# Tracing Side-Chain Changes at an Antibody Interface

The starting design was an antibody Fv, made of a heavy chain (HC) and a light chain (LC) variable domain, set against a DUF3244 domain-containing protein from Bacteroidales. All structures and binding effects described here were predicted by computation rather than measured in a laboratory.

Target sequence: MSILSAITIQKKEESNPITLEGDLQAGSIRKGGNDVTAEVQGNVIVVQFHKDVGNLLVLLNNSMCDTVFQMTVNTSEQTQVYIPLSGLPSGMYTITFSNNFGTLNGNFEI

Starting design: VH: EVQLQQSGPELEKPGASVKISCMASGYTFTDYFMNWVKQSNGKSLEWIGNIYPKSGDTRYNQKFKDKATLTVDKSSSTAYMQLKSLTSEDSAVYYCARGGGPSGSALVMDYWGQGTSVTVSS VL: DIVMTQSPATLSVTPGDRVSLSCRASQSILDFLHWYQQKSHESPRLLIKYASESVIPSRFSGSGSGSDFTLSINSVEPEDVGVYYCQNFYSDPLTFGSGTKLEIK

In silico complex, binder last:
Amino acid sequence: MSILSAITIQKKEESNPITLEGDLQAGSIRKGGNDVTAEVQGNVIVVQFHKDVGNLLVLLNNSMCDTVFQMTVNTSEQTQVYIPLSGLPSGMYTITFSNNFGTLNGNFEI
Amino acid sequence: EVQLQQSGPELEKPGASVKISCMASGYTFTDYFMNWVKQSNGKSLEWIGNIYPKSGDTRYNQKFKDKATLTVDKSSSTAYMQLKSLTSEDSAVYYCARGGGPSGSALVMDYWGQGTSVTVSS
Amino acid sequence: DIVMTQSPATLSVTPGDRVSLSCRASQSILDFLHWYQQKSHESPRLLIKYASESVIPSRFSGSGSGSDFTLSINSVEPEDVGVYYCQNFYSDPLTFGSGTKLEIK
Repeated sequence: MSILSAITIQKKEESNPITLEGDLQAGSIRKGGNDVTAEVQGNVIVVQFHKDVGNLLVLLNNSMCDTVFQMTVNTSEQTQVYIPLSGLPSGMYTITFSNNFGTLNGNFEI
Repeated sequence: EVQLQQSGPELEKPGASVKISCMASGYTFTDYFMNWVKQSNGKSLEWIGNIYPKSGDTRYNQKFKDKATLTVDKSSSTAYMQLKSLTSEDSAVYYCARGGGPSGSALVMDYWGQGTSVTVSS
Repeated sequence: DIVMTQSPATLSVTPGDRVSLSCRASQSILDFLHWYQQKSHESPRLLIKYASESVIPSRFSGSGSGSDFTLSINSVEPEDVGVYYCQNFYSDPLTFGSGTKLEIK
């Protein structure tokens, strides 16, 4: 195996974190902590819920603000979900997580 | 009630082109992907591609990218698929199928047209 | 492309039987699998989405995740005659199995 192959393997080309902005809870002692993380892994977004943030509405929007995917998640029952990206055109998208308190959102590219 | 009404059967010669229509009713046409599927000889179904009517953006199965062209007419709520350079291998039943939209079903084909038979004679 | 392998190719049963149809993916597709029923001279009809979510409450149920999936019919009726297809939607292109034909003895 060449040195270039080893470097490529170490880059973890399958995982692309999505930077999320916003809040889903009030009263946190630490600002900027994310209760939800999301990353693109191949043909899916892997979403992890690090705290119970209630029932979330999850949306994907395309660059024209059309909703092209949605689901509702009860984060007291699930700590992880997968969002399918297959069948969607290449381009820029926004993922949004919403509850009664607020929203978290981030951009990603397919 | 959601309905997808496809155009009628086609009989064509090798080398010809055919354009199949799929007229949608009972829902907001521009909010949902439209998929196209081939079924040959009653065998396994093959996904041809899809189109998002609002933008006209298309995706194709690599196998069909030089065979099929997907278009829409938003004013008539109609999707079209053109098949070019027909051969006997293109003889099949072709379906349109509504996929994903605001209800969270982007990759679900929940409503299908009745199918359009294409026969290519030698 | 992800290959979807269905077995058996044909299943002959007696009304009232509980039956299971198998679908295997050539790689993990998580739960990104749908089941369809196609009766003679009809278009496919969506039965199960995301491996286990029934579209209409019925005698059909789906199970499995990863690469091994099952469609179960808890009591077969004559109107269930047809071909059953699984479909992956994990990656492009979306691919279908070759189908299991269900028939009555």

Residues are numbered sequentially along each chain, not by an antibody scheme, and every binder residue carries an HC or LC label.

The Fv sat across a patch of strands and loops. HC Y52 hydrogen-bonded to target D66, and HC K54 formed a salt bridge with the same aspartate. HC F33 rested against target V68, L88 and P89, while HC N50, R59 and L107 met the target loop around G87. LC L30, F32, F89 and Y90 together covered target V44, Y82 and P84.

## 1. HC F33A, LC F89Y and LC Y90D

The mutant combining HC F33A, LC F89Y and LC Y90D ranked far lower than the starting design. HC F33, in CDR-H1, had covered target V68, L88 and P89. In CDR-L3, LC F89 had leaned on target P84, and LC Y90 on target V44.

The mutant could not be placed reliably on the target. Stripping away two aromatic rings while bringing a hydroxyl and a charge near nonpolar surface probably undermined the fit, although no single substitution could be blamed. The starting design remained the running best.

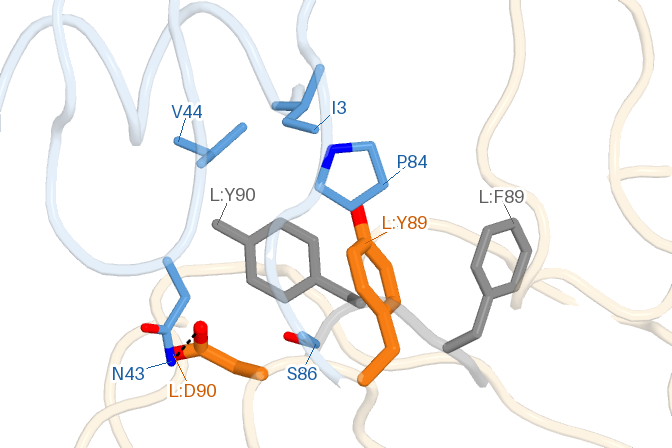
LC F89Y and Y90D near target V44, P84 and S86, with old side chains in gray, new ones in orange and target residues in blue. Dashes in these pictures mark polar contacts in a single prediction; some don't hold up in repeat predictions, and the text doesn't count them.

## 2. HC Y52K, HC D57G and LC Y90L

Together, HC Y52K, HC D57G and LC Y90L were predicted to boost binding. In CDR-H2, HC K52 replaced the tyrosine's hydrogen bond to target D66 with a salt bridge and also hydrogen-bonded to the backbone of target T67. HC G57 only grazed target P89, where the aspartate had made firm contact. LC L90 gave up the contact with target V44 but kept a backbone hydrogen bond to target S86.

Elsewhere, HC K54 lost its salt bridge to target D66, and HC L107 lost contact with target G87. A long, positive lysine suits an acidic site with backbone oxygens nearby, which may explain the gain, but the substitutions were made as a group. All three entered the running best.

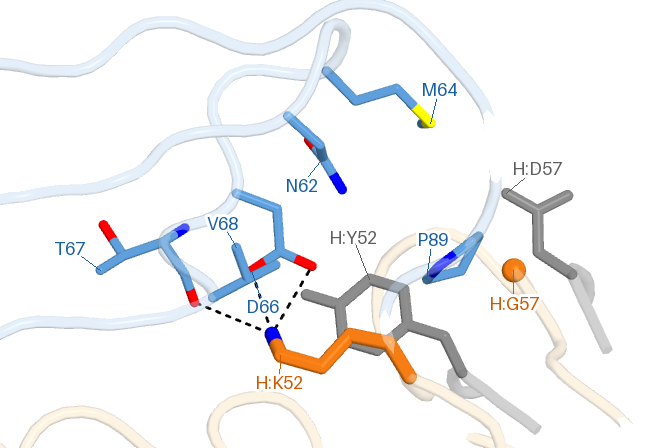
HC Y52K and D57G with target N62, D66, T67 and P89.

## 3. HC P102I

HC P102I, in CDR-H3, was predicted to be beneficial. The proline had made a backbone hydrogen bond to target Q70, whereas the isoleucine settled against target T67. Next door, HC G101 gained a backbone-to-backbone hydrogen bond with target F69. HC K52 also picked up contact with target V68, and HC S55 a hydrogen bond to target N62.

Exchanging the proline ring for a branched, nonpolar side chain may have let the loop align better with the target strand. This mutant became the running best.

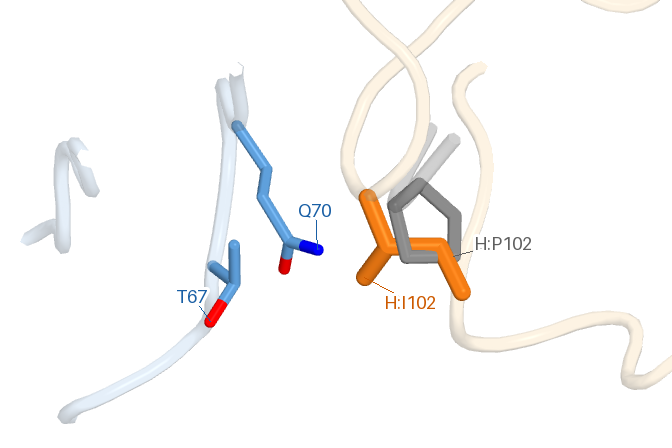
HC P102I beside target T67 and Q70.

## 4. HC K54Y, HC G101Y and HC I102G

Introducing HC K54Y, G101Y and I102G gave a much poorer predicted binder. In the running best, HC K54 lay against target D66, HC G101 paired with the backbone of target F69 and Q70, and HC I102 contacted target T67.

No dependable arrangement emerged for the mutant. A tyrosine may have been too bulky where the backbones ran so close, but the other two substitutions could also have contributed. None was kept.

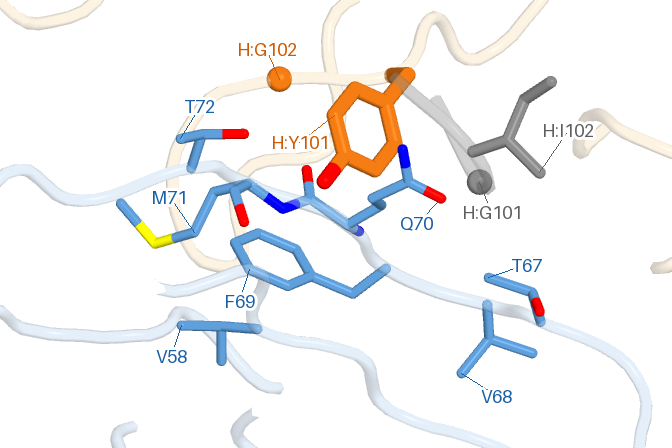
HC G101Y and I102G, overlaid on the earlier design's pose, along target T67, V68, F69 and Q70.

## 5. LC F32V

LC F32V was predicted to be strongly deleterious. This CDR-L1 phenylalanine had spanned target V44, Y82 and P84, and without it the binding mode became uncertain. Valine is also hydrophobic, but it probably lacked the reach and flat face needed to cover that patch. The phenylalanine stayed.

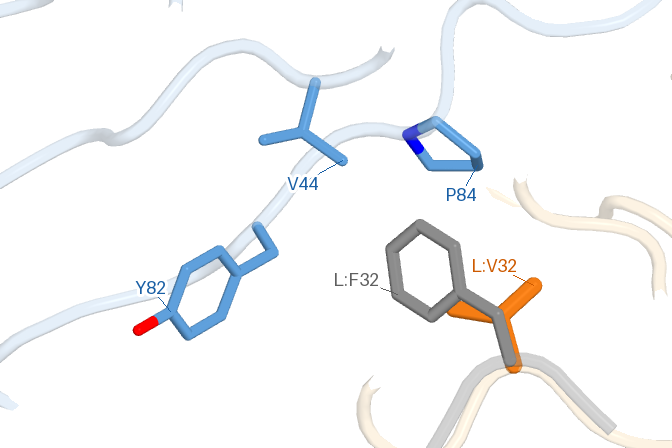
LC F32V, overlaid on the earlier design's pose, facing target V44, Y82 and P84.

## 6. HC T30N

With HC T30N, the design ranked far below the running best. The threonine, in CDR-H1, had only brushed target D66, yet the mutant had no trustworthy placement. So faint a contact did not explain a loss this large. The substitution was dropped.

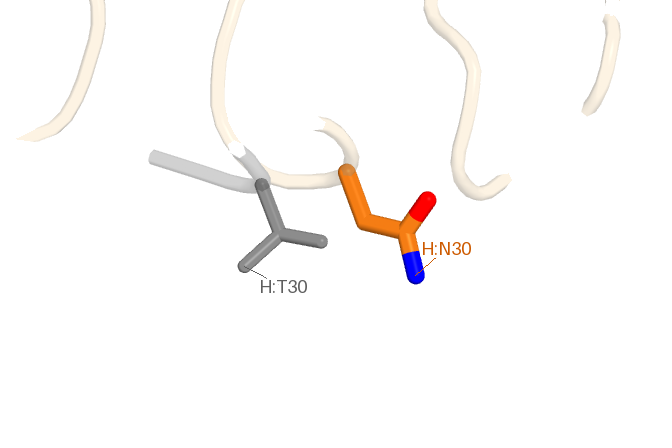
HC T30N, with no target residue near enough to be drawn.

## 7. HC S103M

HC S103M was predicted to diminish binding sharply. The serine sat in CDR-H3, marginally in contact with target Q70, and the methionine version did not settle into a clear orientation. A longer side chain might have crowded the target strand, though the contacts offered little evidence. Serine was retained.

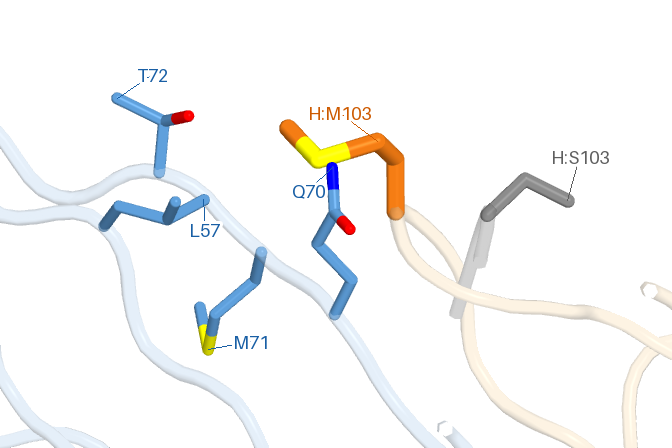
HC S103M, overlaid on the earlier design's pose, near target L57, Q70, M71 and T72.

## 8. HC G101P

The substitution HC G101P was predicted to be very harmful. The glycine had hydrogen-bonded, backbone to backbone, with target F69 and Q70, while the mutant yielded no reliable complex.

Proline has no amide hydrogen to donate and restricts backbone shape, so it probably disrupted this pairing. Both this result and the tyrosine in mutant 4 were consistent with a position that needed glycine's small size and freedom. The running best was unchanged.

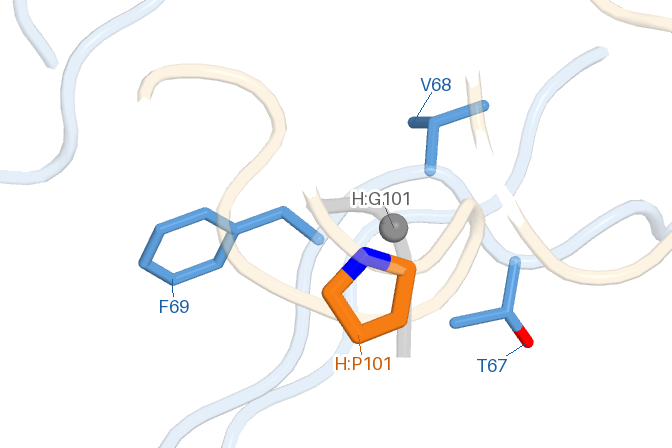
HC G101P, overlaid on the earlier design's pose, next to target T67, V68 and F69.

## 9. LC L90I

LC L90I produced a far poorer predicted binder. The CDR-L3 leucine had used its backbone to hydrogen-bond with target N43 and S86, and the isoleucine mutant could not be positioned with confidence.

Isoleucine branches closer to the backbone than leucine or the original tyrosine, so it may have distorted the loop presenting those bonds. The contacts alone did not account for the size of the drop. Leucine was kept.

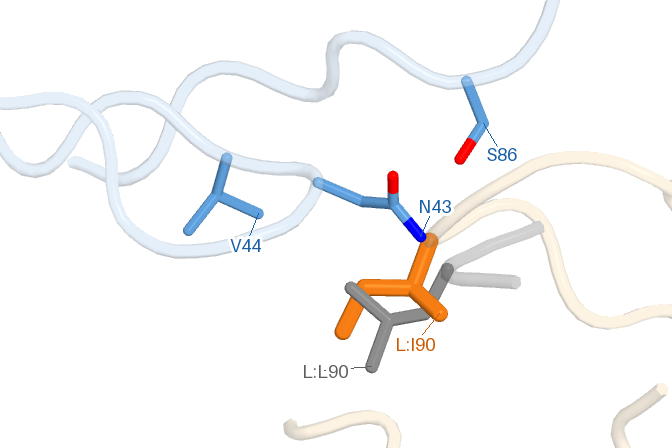
LC L90I, overlaid on the earlier design's pose, beside target N43, V44 and S86.

## 10. HC K52Y

Restoring the original tyrosine with HC K52Y made the design rank much lower. The lysine had formed a salt bridge with target D66, hydrogen-bonded to the backbone of target T67 and touched target V68. The mutant's position on the target was unresolved.

This isolated reversal supported the value of the positive charge. Tyrosine had been accommodated in the starting design, however, so the interface may have come to depend on lysine as its surroundings changed. HC K52 stayed.

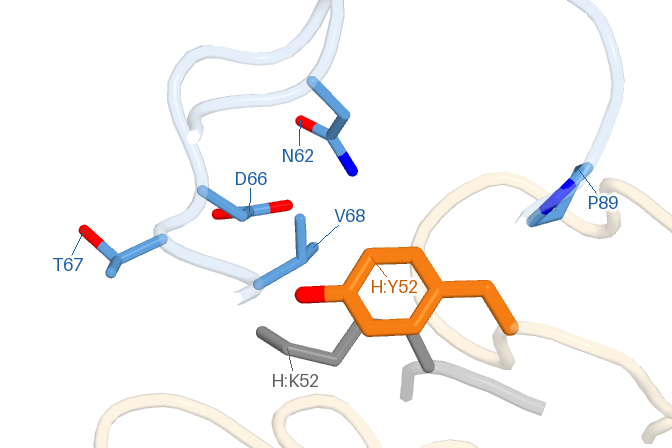
HC K52Y among target N62, D66, T67 and V68.

## 11. HC S105D

HC S105D was predicted to be highly deleterious. This CDR-H3 serine had lightly touched target F69, P84 and S86, and no convincing complex was found with aspartate. A charge is costly to shield from water without an opposite charge nearby, and this largely nonpolar spot probably offered no compensation. The substitution was not adopted.

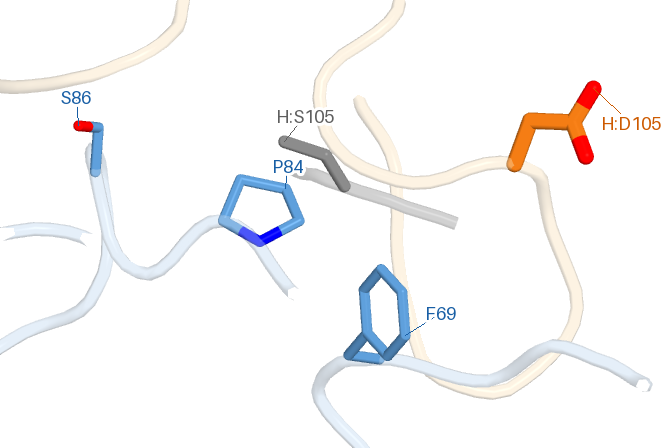
HC S105D, overlaid on the earlier design's pose, near target F69, P84 and S86.

## 12. HC I102G

On its own, HC I102G was predicted to diminish binding greatly. It removed the side chain resting on target T67 and left the binding mode in doubt.

Lost contact may not have been the whole reason, since the original proline had been tolerated. Proline and isoleucine both restrain the backbone, whereas another glycine may have made this glycine-rich loop too floppy. The isoleucine remained.

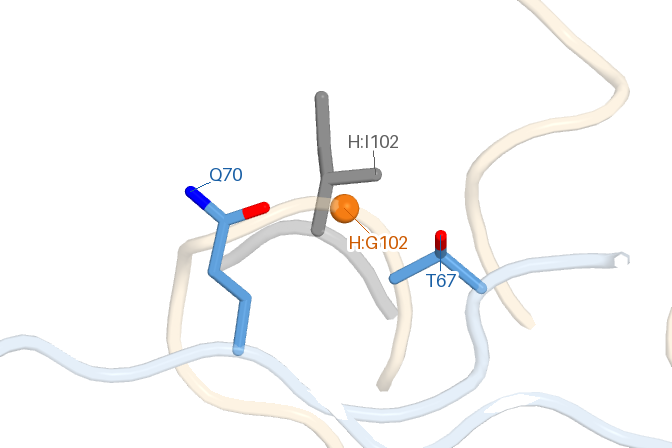
HC I102G, overlaid on the earlier design's pose, with target T67 and Q70.

## 13. LC F89T

The LC F89T mutant ranked well below the running best, a large drop. The phenylalanine had lain against target P84 and made a backbone hydrogen bond to target S86. With threonine, the Fv had no well-defined placement.

Aromatic rings sit well against proline, and a short, polar side chain probably could not fill the same space. The tyrosine in mutant 1 had come with other changes, so it left open whether another ring would serve. Phenylalanine was retained.

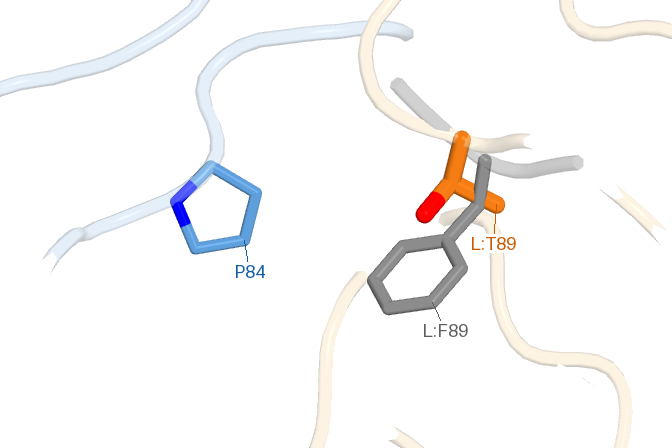
LC F89T beside target P84.

## 14. HC S55R, LC L30V and LC D92H

The combination of HC S55R, LC L30V and LC D92H was predicted to be severely harmful. HC S55, in CDR-H2, had hydrogen-bonded to target N62 and D66 and nestled against target M64. LC L30 had contacted target Y82, while LC D92 only skimmed target N43 and S86.

The mutant's pose was uncertain. Arginine may have been too large for the serine's niche and valine too short to reach the tyrosine, but the effects could not be separated. All three were discarded.

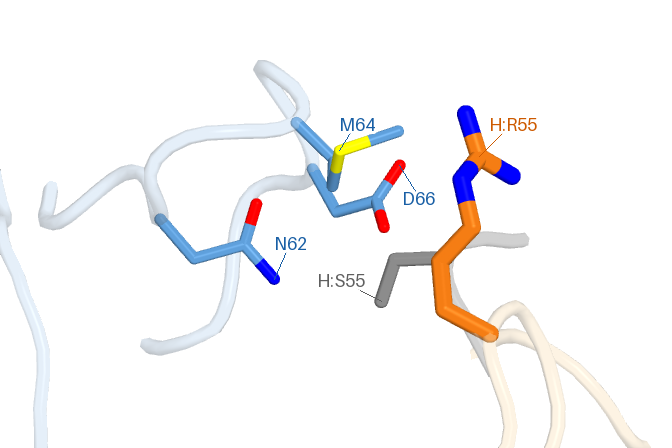
HC S55R near target N62, M64 and D66.

## 15. HC F33I

HC F33I was predicted to be strongly deleterious. The phenylalanine had bridged target V68 and L88, and its replacement gave no credible arrangement. Isoleucine preserved hydrophobicity but not the broad ring, suggesting that shape mattered here. The alanine in mutant 1 fitted that reading, without isolating it. The running best kept its phenylalanine.

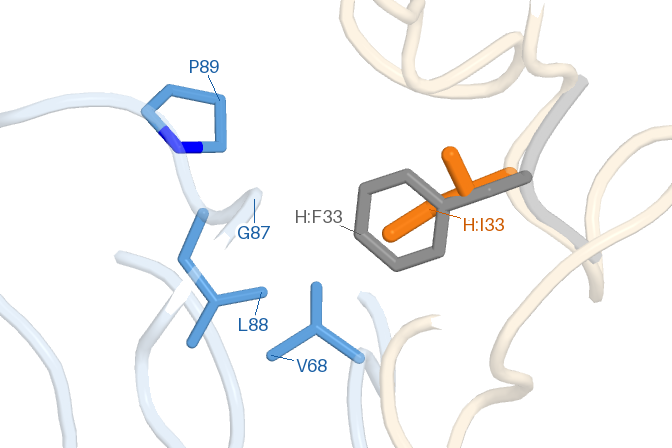
HC F33I, overlaid on the earlier design's pose, facing target V68, G87, L88 and P89.

## 16. LC L94P

LC L94P was predicted to be helpful. Neither leucine nor proline at this CDR-L3 position made a lasting contact with the target, and LC F89 lost its backbone hydrogen bond to target S86. The contacts therefore did not explain the gain, though proline may have stiffened the loop in a useful shape. The substitution joined the running best.

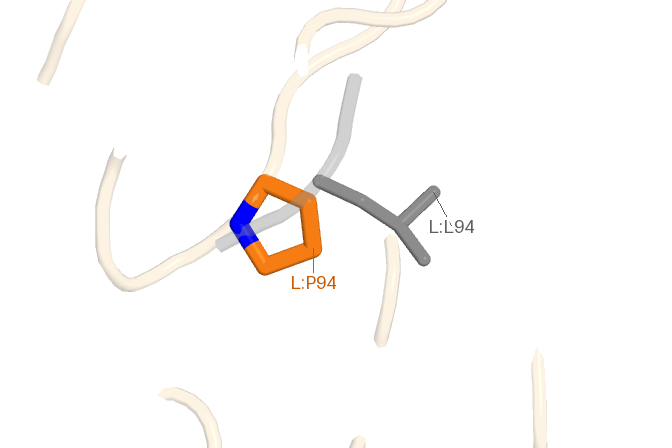
LC L94P, with no target residue within drawing distance.

## The resulting design

Mutant 16 was the overall best, carrying HC Y52K, D57G and P102I with LC Y90L and L94P. It ranked far higher than the starting design, and its interface was predicted with confidence.

Final design: VH: EVQLQQSGPELEKPGASVKISCMASGYTFTDYFMNWVKQSNGKSLEWIGNIKPKSGGTRYNQKFKDKATLTVDKSSSTAYMQLKSLTSEDSAVYYCARGGGISGSALVMDYWGQGTSVTVSS VL: DIVMTQSPATLSVTPGDRVSLSCRASQSILDFLHWYQQKSHESPRLLIKYASESVIPSRFSGSGSGSDFTLSINSVEPEDVGVYYCQNFLSDPPTFGSGTKLEIK

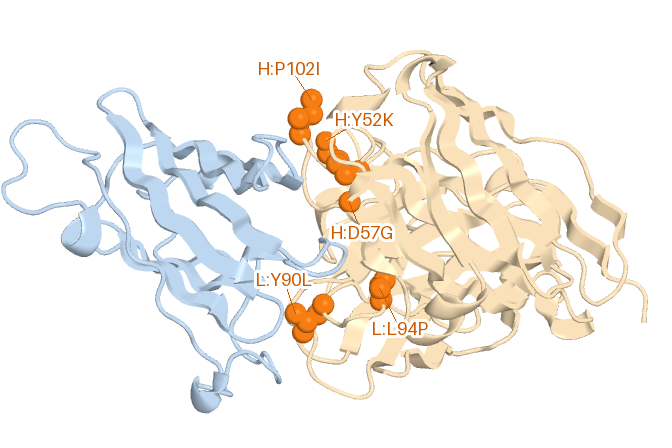
The whole final complex, with the target in pale blue, the binder in pale orange and side chains that differ from the start as orange spheres.

## What this target wants from a binder

The predictions favored aromatic rings on the nonpolar patches: HC F33 over target V68 and L88, LC F32 over target V44, Y82 and P84, and LC F89 against target P84. Around target D66, they favored a lysine at HC 52, with the small HC S55 bonding to target N62.

Backbone fit also appeared central. The preferred CDR-H3 paired HC G101 with target F69 and Q70 and placed HC I102 against target T67. The target loop from S86 to S90 was held by HC N50, R59 and L107 and by the backbones of LC L90 and S91, with proline preferred nearby at LC 94.

The predictions disfavored shrinking the aromatic rings, putting proline at HC 101 or glycine at HC 102, lengthening HC S103 to methionine and placing a negative charge at HC 105. Even mild-looking changes such as LC L90I and HC T30N carried large predicted costs, so neither chemical similarity nor sparse contact made a substitution safe.